Interviewer: The target is a cystatin domain-containing protein from Ancylostoma ceylanicum: MKTLVVILALCGLAYATNCPNLSEITKEDIDNVNTVALVTVSHAKGNVYKLNYAKYFDVTKTPPPTEYEHSRTLTIECGNKLEDFDYILGCKTETIDCKFARRYDKLTPEEKKLLKIEQ

The starting binder is a nanobody, with residues numbered sequentially along each chain: QVQLVESGGGSVQAGGSLRLSCAASGSVSSIFSMAWFRQAPGKGREGVAVILASPRYSDAVKGRFTISQDNAKNTLYLQMNSLKPEDTAMYYCAADSKLRDYAVVLRAEVYDYWGQGTQVTVSS

Co-folded model of the target and the binder:
Amino acid sequence: MKTLVVILALCGLAYATNCPNLSEITKEDIDNVNTVALVTVSHAKGNVYKLNYAKYFDVTKTPPPTEYEHSRTLTIECGNKLEDFDYILGCKTETIDCKFARRYDKLTPEEKKLLKIEQ
Amino acid sequence: QVQLVESGGGSVQAGGSLRLSCAASGSVSSIFSMAWFRQAPGKGREGVAVILASPRYSDAVKGRFTISQDNAKNTLYLQMNSLKPEDTAMYYCAADSKLRDYAVVLRAEVYDYWGQGTQVTVSS
């Protein structure tokens, strides 16, 4: 009994859950990430997606990178699914710990204000 | 701070093809999006195609024109296939230094930088 409890606890601590929230972005969401980027998403296989990075937003405490990999993969470790569209992707650790993925074409006026997107 | 120079215009018969190029120089790292516009005589500038993250097209050219870019050469391209006399216009390259809503990316007034234009003439 005690050995199984310890093993389950260690297994739980060893799992990194990469499950970005797909809902409307809040100020708290932006404050909880180090990078915010505009990406084009294409489905690769299963829960794996290809990302093409277009640009980083200067909206977090971490300055955007001046040089970066434009092509990366994202594995979503929950039931959430991305579509083949452009997304605003927020990550604490790039592609490993992503907190939100929001379709660019669904941004509300408040979200655009938070992201400094101009009309 | 950003200079744009178009090339590749010319005269073709209807059904023909042309490829336009736009070389960007100067503070190119400040550019968020690049686009092609066109202006026929007596008309305003009309959005044709834009690259932000992915390409977007006006309904008039969708399926016939392809916008692309070579970031290593800071060059924007417009492949124009199945050309029609209605495509006759001066074609302009434009660049925007701000991130815009997709609803406005084909509006000329949001673009800060413009090239001199290259003439495309399509005869029947």
């Amino acid at each position: 009994m005690k050995t199984l409890v310890v093993i389950l606890a260690l297994c739980g601590l060893a799992y990194a859950t990469n499950c970005p929230n797909l809902s409307e972005i809040t100020k708290e969401d932006i404050d909880n990430v180090n990078t915010v980027a505009l990406v084009t998403v294409s489905h690769a296989k299963g829960n794996v997606y290809k990302l093409n990075y277009a640009k980083y937003f200067d909206v977090t405490k971490t300055p955007p990178p001046t040089e970066y990999e434009h092509s990366r993969t994202l594995t979503i470790e929950c039931g959430n699914k991305l579509e083949d569209f452009d997304y605003i992707l927020g990550c604490k650790t790039e592609t490993i710990d992503c907190k939100f993925a929001r379709r660019y074409d669904k941004l509300t006026p408040e979200e655009k204000k938070l992201l400094k997107i101009e009309q | 701070q950003v200079q744009l120079v178009e090339s590749g215009g010319g005269s073709v018969q209807a059904g023909g093809s042309l490829r336009l190029s736009c070389a960007a120089s100067g503070s190119v790292s400040s550019i968020f999006s690049m686009a092609w516009f066109r202006q026929a005589p007596g008309k305003g500038r009309e959005g044709v195609a834009v690259i932000l993250a992915s390409p977007r097209y006006s309904d008039a050219v969708k399926g016939r024109f392809t916008i692309s870019q070579d970031n290593a050469k800071n060059t924007l391209y417009l492949q124009m296939n199945s050309l029609k006399p209605e495509d006759t216009a001066m074609y302009y390259c434009a660049a925007d230094s701000k991130l815009r809503d997709y609803a406005v990316v084909l509006r000329a007034e949001v673009y800060d930088y413009w090239g001199q234009g290259t003439q495309v003439t399509v005869s029947s």

Designer: All structures and outcomes here come from computed predictions rather than measurements.

Interviewer: Is it true that changing the binder's Leu52 to Phe, in CDR2, would leave binding unaffected?

Designer: No, predicted binding drops. Leu52 rests against the target's Leu38 and Tyr104, while the Phe design has no reliable bound arrangement. The rigid ring may be hard to accommodate in this setting. The starting design remains the baseline.

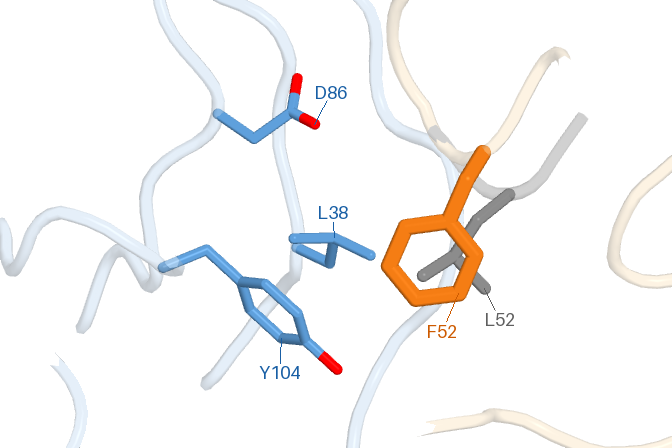
Binder Leu52 to Phe, with the old side chain gray, the new one orange, and target Leu38, Asp86 and Tyr104 blue. Throughout, dashed lines are the polar contacts of just the one model drawn; some don't hold up in repeat predictions, and the text doesn't count them.

Interviewer: Comment on whether the binder mutations Ser29 to Thr, Leu99 to Ile and Arg100 to Tyr together favour or disfavour binding.

Designer: They are predicted to do neither, so the baseline stays. In CDR1, Thr29 loses serine's backbone hydrogen bond to target Lys55. In CDR3, Ile99 keeps leucine's contacts with target Phe57, Ile117 and Glu118, while Tyr100 gives up a hydrogen bond to the backbone of target Gln119. Binder Leu52 also loses its packing against target Tyr104, and binder Lys98 its salt bridge to target Glu118. These losses may be minor or may be offset.

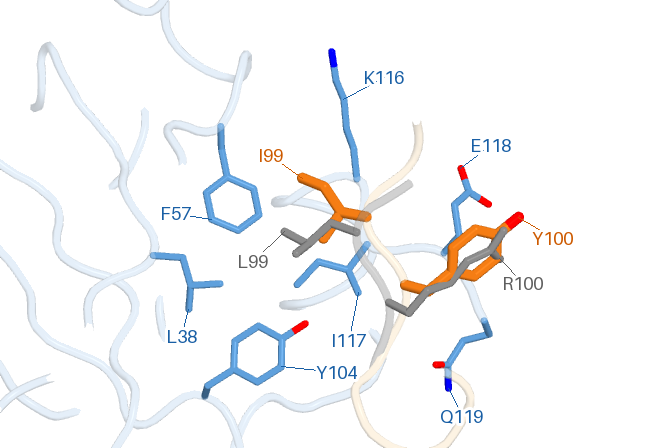
Binder Leu99 to Ile and Arg100 to Tyr, near target Phe57, Tyr104, Ile117, Glu118 and Gln119.

Interviewer: Tell me whether Asp101 to Tyr, in CDR3, leaves the nanobody binding better or worse than the baseline.

Designer: Worse, by prediction. Asp101 forms a salt bridge with target Lys112, and its backbone hydrogen-bonds to that of target Glu118. With Tyr, the binder's placement becomes uncertain. A bulky neutral ring is probably a poor substitute for a small acid facing a lysine.

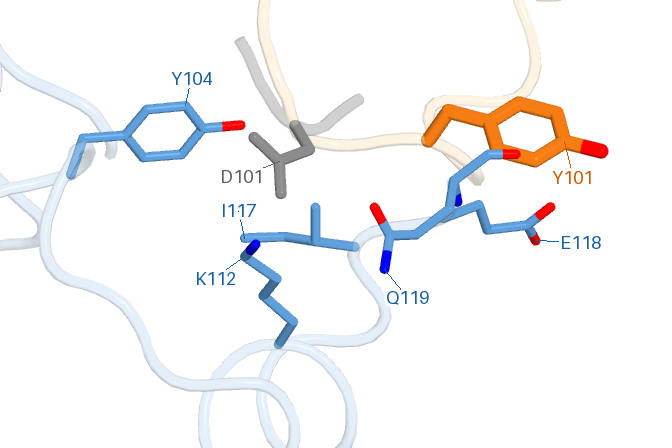
Binder Asp101 to Tyr, laid onto the baseline pose beside target Tyr104, Lys112 and Glu118.

Interviewer: Would Arg100 to Leu, Asp101 to Val and Tyr102 to Arg, all in CDR3, leave binding unaffected?

Designer: No, binding is expected to drop, and no dependable complex emerges. In the baseline, Arg100 lies against target Glu118, Asp101 pairs with target Lys112, and Tyr102 contacts target Asp86 and Tyr104. The chemistry of that whole stretch changes at once, so no single mutation can take the blame.

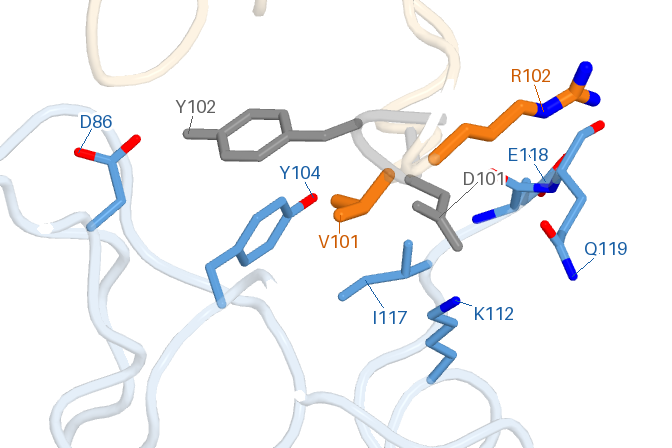
Binder Asp101 to Val and Tyr102 to Arg, laid onto the baseline pose near target Asp86, Tyr104 and Lys112.

Interviewer: Do Ile31 to Val in CDR1, with Tyr102 to Lys and Val104 to Tyr in CDR3, favour or disfavour binding?

Designer: They disfavour it in the prediction, leaving the docking unresolved. Binder Ile31 and Val104 only graze target Lys55 and Gln119, respectively, whereas Tyr102 hydrogen-bonds to target Asp86 and leans on target Tyr104. Losing that ring is a plausible cost, though the other mutations may contribute.

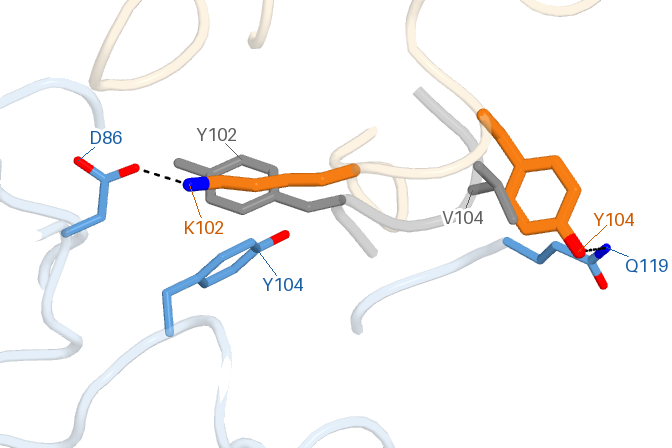
Binder Tyr102 to Lys and Val104 to Tyr, with target Asp86, Tyr104 and Gln119.

Interviewer: With Phe32 to Tyr, in CDR1, does the nanobody hold the target more tightly or less tightly than the baseline does?

Designer: Neither; predicted binding looks about equal. Both rings lie against target Lys55, and the added hydroxyl appears to gain nothing. The baseline keeps Phe.

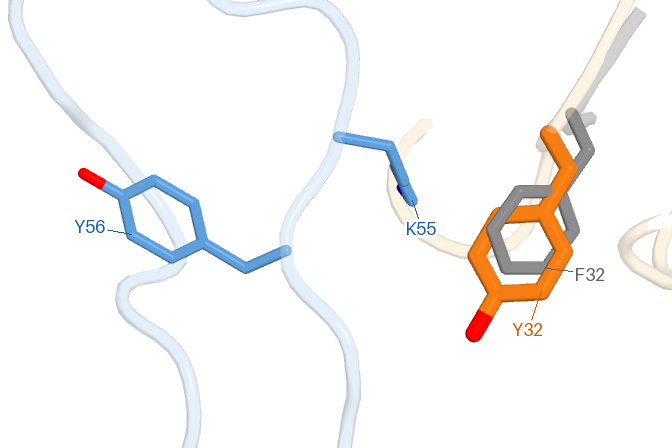
Binder Phe32 to Tyr, beside target Lys55 and Tyr56.

Interviewer: Is it true that changing the binder's Asp101 to Glu would leave binding unaffected?

Designer: No, computed binding falls. Glu keeps the negative charge that pairs Asp101 with target Lys112, yet the binder has no settled position. Charge alone seems insufficient: the extra methylene may make it hard to satisfy both that salt bridge and the backbone bond to target Glu118.

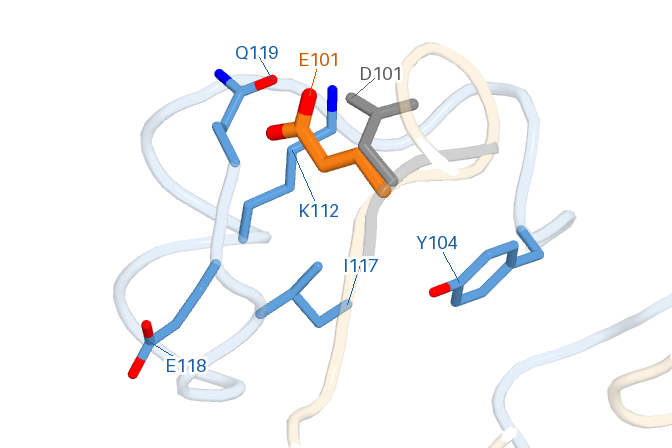
Binder Asp101 to Glu, laid onto the baseline pose near target Tyr104, Lys112 and Glu118.

Interviewer: Comment on whether Phe32 to Lys and Ser33 to Thr in CDR1, with Ala103 to Ser in CDR3, favour or disfavour binding.

Designer: They favour predicted binding, and this design becomes the baseline. Position 32 trades ring packing against target Lys55 for a backbone hydrogen bond to it. Thr33, like the serine before it, has no steady contact, and Ser103 just brushes target Gln119. Binder Leu99 also gains packing against target Lys55. The loops may sit a little differently, but the gain can only be assigned to the group.

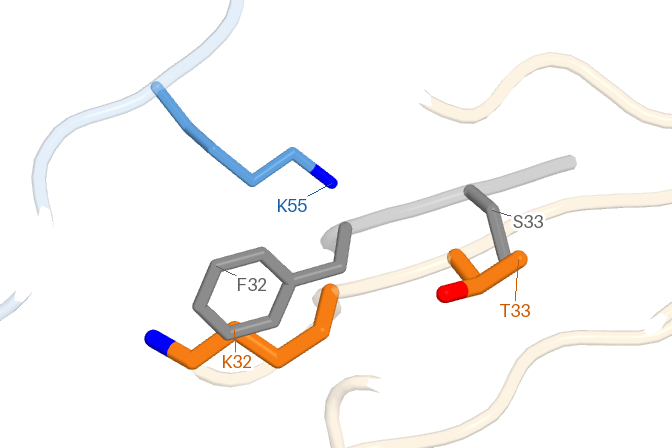
Binder Phe32 to Lys and Ser33 to Thr, with target Lys55.

Interviewer: Tell me whether changing its Asp101 to Leu leaves the nanobody binding the target better or worse than this baseline.

Designer: Far worse, as modelled, with no trustworthy bound structure. Leu branches much as Asp does but cannot form the salt bridge to target Lys112. Taken with Tyr and Glu, this suggests the position needs both a negative charge and a short reach.

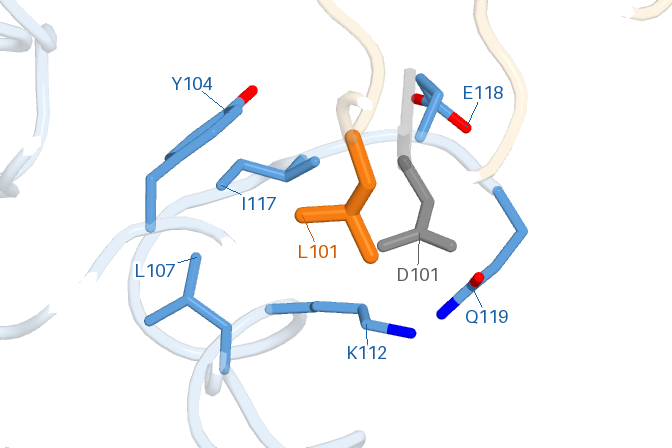
Binder Asp101 to Leu, near target Tyr104, Leu107, Lys112 and Glu118.

Interviewer: Would Ser97 to Asn, Ser103 to Gly and Val104 to Ala, all in CDR3, leave binding unaffected?

Designer: No, predicted binding drops, and the binder's placement is unclear. In the baseline, Ser97 has no lasting target contact, Ser103 skims target Gln119, and Val104 now sits firmly against that glutamine. Ala offers less surface and Gly may loosen the loop, but these effects cannot be separated from each other or from that of Asn97.

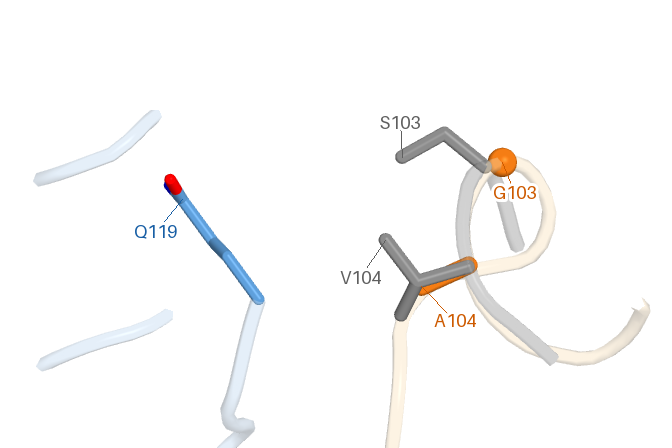
Binder Val104 to Ala and Ser103 to Gly, beside target Gln119.

Interviewer: Does Leu99 to Lys, in CDR3, favour or disfavour binding?

Designer: It strongly disfavours predicted binding. Leu99 nestles among target Lys55, Phe57 and Ile117 while pairing its backbone with target Glu118. The Lys design yields no convincing complex, probably because it brings a positive charge into a largely nonpolar patch beside another lysine.

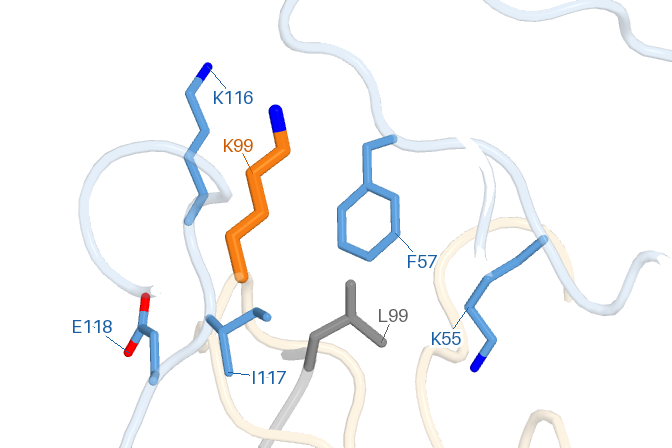
Binder Leu99 to Lys, laid onto the baseline pose among target Lys55, Phe57, Ile117 and Glu118.

Interviewer: With Ala53 to Asn in CDR2, plus Leu99 to Lys and Asp101 to His in CDR3, is binding better or worse?

Designer: Far worse in the prediction, with no reliable docking. Lys99 is already very costly alone, and His101 removes the acid facing target Lys112. Ala53 fits against target Leu38 and Asp86, where Asn might be crowded, but this design cannot show that separately.

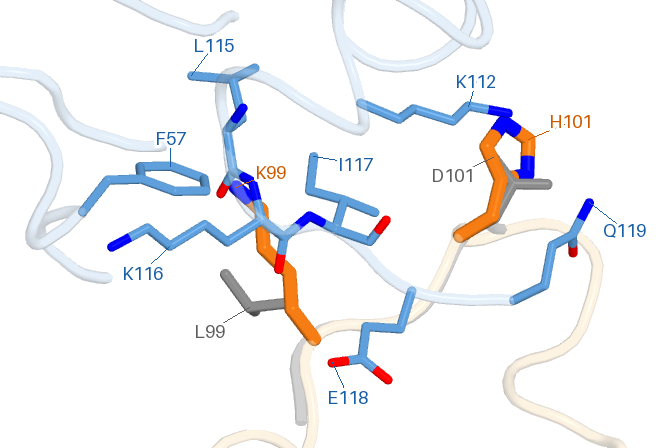
Binder Leu99 to Lys and Asp101 to His, laid onto the baseline pose near target Phe57, Lys112, Ile117 and Glu118.

Interviewer: Is it true that the binder's Leu99 to Ile, on its own, would leave binding unaffected?

Designer: No, predicted binding rises sharply, and Ile99 joins the baseline. It keeps the packing against target Lys55 and Phe57 and the backbone bond to target Glu118. It loses the packing against target Ile117, and binder Leu52 eases off target Tyr104, so the contacts do not explain the gain. Branching nearer the backbone might steady the loop. The earlier design containing Ile99 comes out level, but it has other mutations and a different baseline.

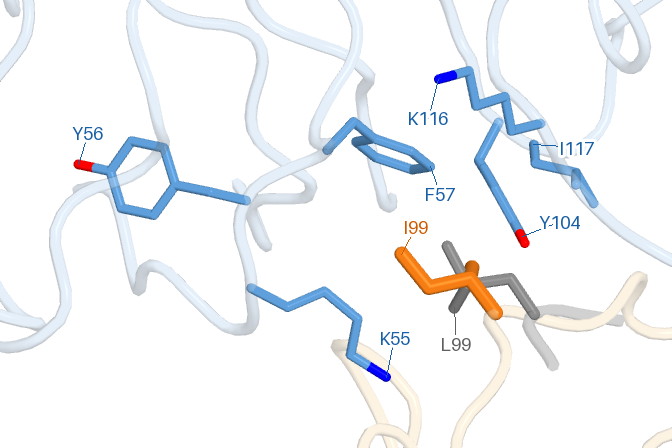
Binder Leu99 to Ile, with target Lys55, Phe57, Tyr104 and Ile117.

Interviewer: Comment on whether Leu52 to Lys, in CDR2, favours or disfavours binding.

Designer: It is predicted to disfavour binding heavily. Leu52 now makes only glancing contact with target Leu38, Ala54, Lys55 and Tyr104, yet with Lys the binder has no well-defined position. Even a loosely filled site can presumably penalise a charge when its surroundings are mostly nonpolar and include a lysine.

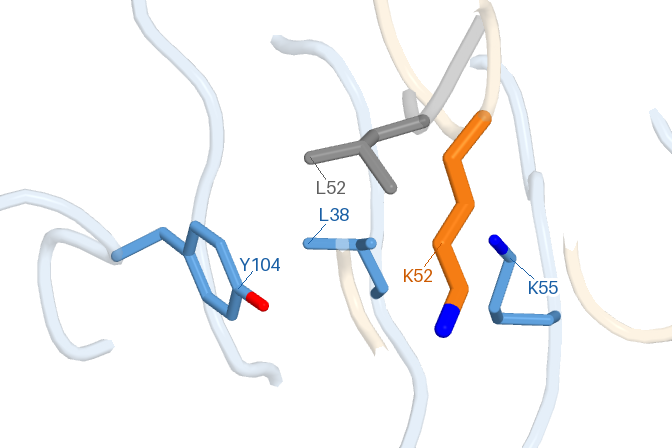
Binder Leu52 to Lys, laid onto the baseline pose beside target Leu38, Lys55 and Tyr104.

Interviewer: Tell me whether Ser54 to Thr in CDR2, with Ser103 to Gly and Val104 to Ser in CDR3, leaves binding better or worse.

Designer: Far worse, as computed, and the bound arrangement is uncertain. Ser54 hydrogen-bonds to target Asp86, and an added methyl might disturb that geometry. The design also removes the valine that rests on target Gln119 and again puts a flexible Gly in CDR3. Any of these could matter.

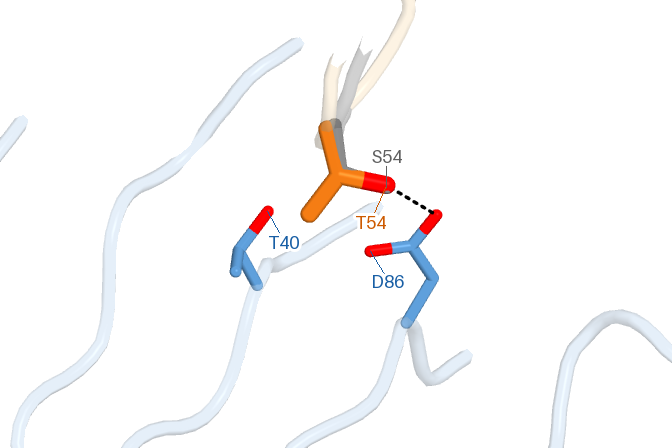
Binder Ser54 to Thr, near target Thr40 and Asp86.

Interviewer: On the present baseline, would the binder's Leu52 to Phe leave binding unaffected?

Designer: No, binding is predicted to rise, and Phe52 is carried forward. The ring presses against target Leu38 and Tyr104, which Leu was scarcely reaching. Binder Thr33 gains a hydrogen bond to target Lys55, binder Asp101 one to target Tyr104, and binder Lys98 a salt bridge to target Glu118, although binder Arg100 loses hydrogen bonds to target Tyr104 and Gln119. The same mutation is unfavourable in the starting design, so the changes adopted since may have made room for the ring.

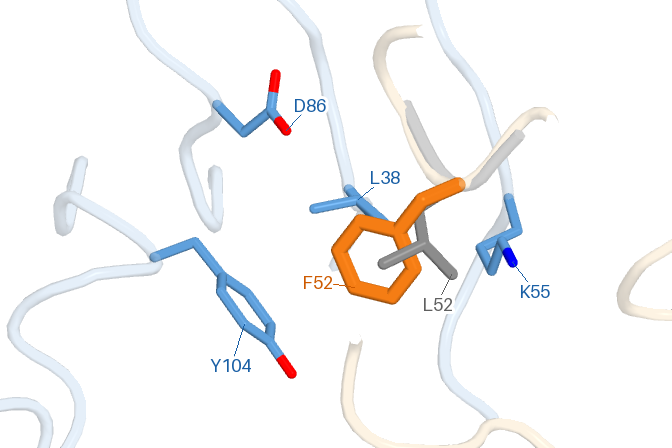
Binder Leu52 to Phe, among target Leu38, Lys55, Asp86 and Tyr104.

Interviewer: Do Phe52 to Ala and Ser54 to Arg in CDR2, with Arg100 to Thr in CDR3, favour or disfavour binding?

Designer: They greatly disfavour modelled binding, and no clear complex results. Ala removes the ring lying against target Leu38 and Tyr104, Arg is much larger than the serine bonded to target Thr40 and Asp86, and Thr cannot keep Arg100's salt bridge with target Glu118. Their individual costs are unknown.

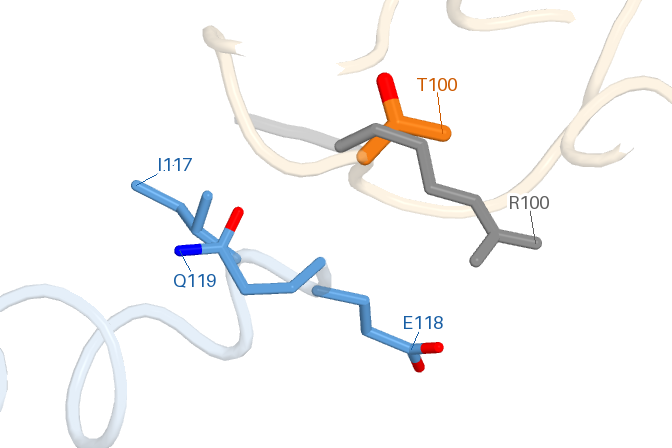
Binder Arg100 to Thr, laid onto the baseline pose beside target Ile117, Glu118 and Gln119.

Interviewer: Does Ile99 to Trp, in CDR3, leave binding better or worse than the baseline?

Designer: Far worse, by prediction, so Ile stays. Trp keeps isoleucine's contacts and also reaches target Leu38 and Ile117. Binder Ile31 and Arg100 gain backbone hydrogen bonds to target Lys55 and Tyr104, respectively. However, binder Lys32 and Thr33 lose their hydrogen bonds to that lysine, and binder Asp101 loses its bond to that tyrosine. The large ring may displace the neighbouring loops, touching more of the target while fitting it less well.

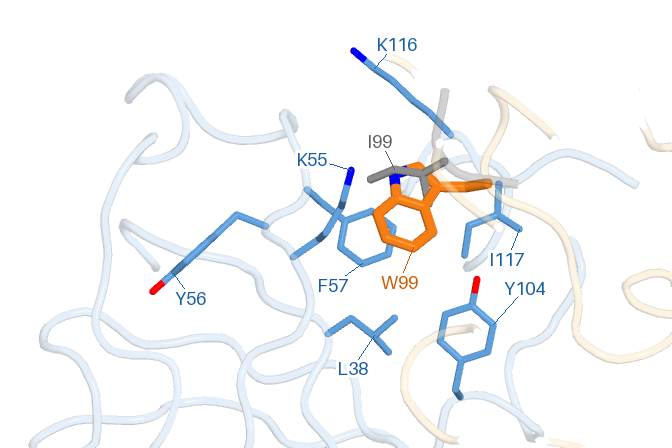
Binder Ile99 to Trp, with target Leu38, Lys55, Phe57, Tyr104 and Ile117.

Interviewer: Which design is best overall?

Designer: The binder carrying Phe32 to Lys, Ser33 to Thr, Leu52 to Phe, Leu99 to Ile and Ala103 to Ser. It is predicted to bind far better than the start, with moderate confidence in its modelled interface.

Its sequence is: QVQLVESGGGSVQAGGSLRLSCAASGSVSSIKTMAWFRQAPGKGREGVAVIFASPRYSDAVKGRFTISQDNAKNTLYLQMNSLKPEDTAMYYCAADSKIRDYSVVLRAEVYDYWGQGTQVTVSS

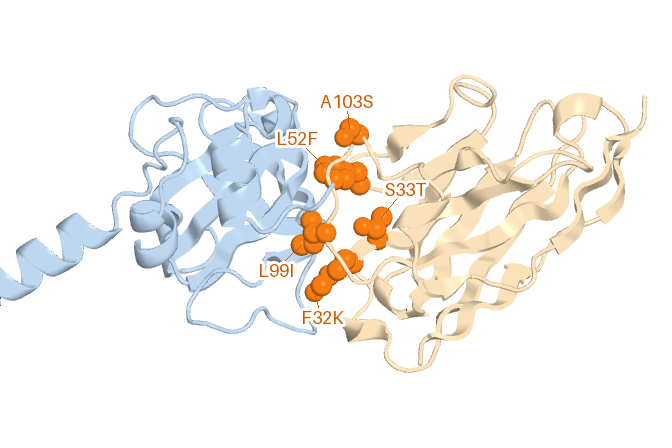
The whole final complex, with the target pale blue, the binder pale orange and the side chains that differ from the start as orange spheres.

Interviewer: What does this target want from a binder?

Designer: The predictions favour a CDR3 whose backbone pairs with target Glu118 at binder positions 99 and 101. Position 99 suits a medium-sized aliphatic side chain, preferably Ile, against target Lys55 and Phe57. Position 101 suits Asp facing target Lys112, with even Glu falling short. Binder Lys98 and Arg100 offer positive charges to target Glu118, while binder Tyr102 and Val104 cover target Tyr104 and Gln119, though no design isolates their contributions.

In CDR2, the predictions favour a hydrophobic residue at 52 against target Leu38 and Tyr104, with Phe preferred only alongside the other retained mutations. The binder's small Ala53 and Ser54 lie by target Thr40 and Asp86, and its Arg56 pairs with that aspartate. CDR1 adds hydrogen bonds to target Lys55, and framework Asn71 meets target His70.

The binder changes to avoid, on these predictions, are Lys at 52 or 99, a ring as large as Trp at 99, and replacing Asp101.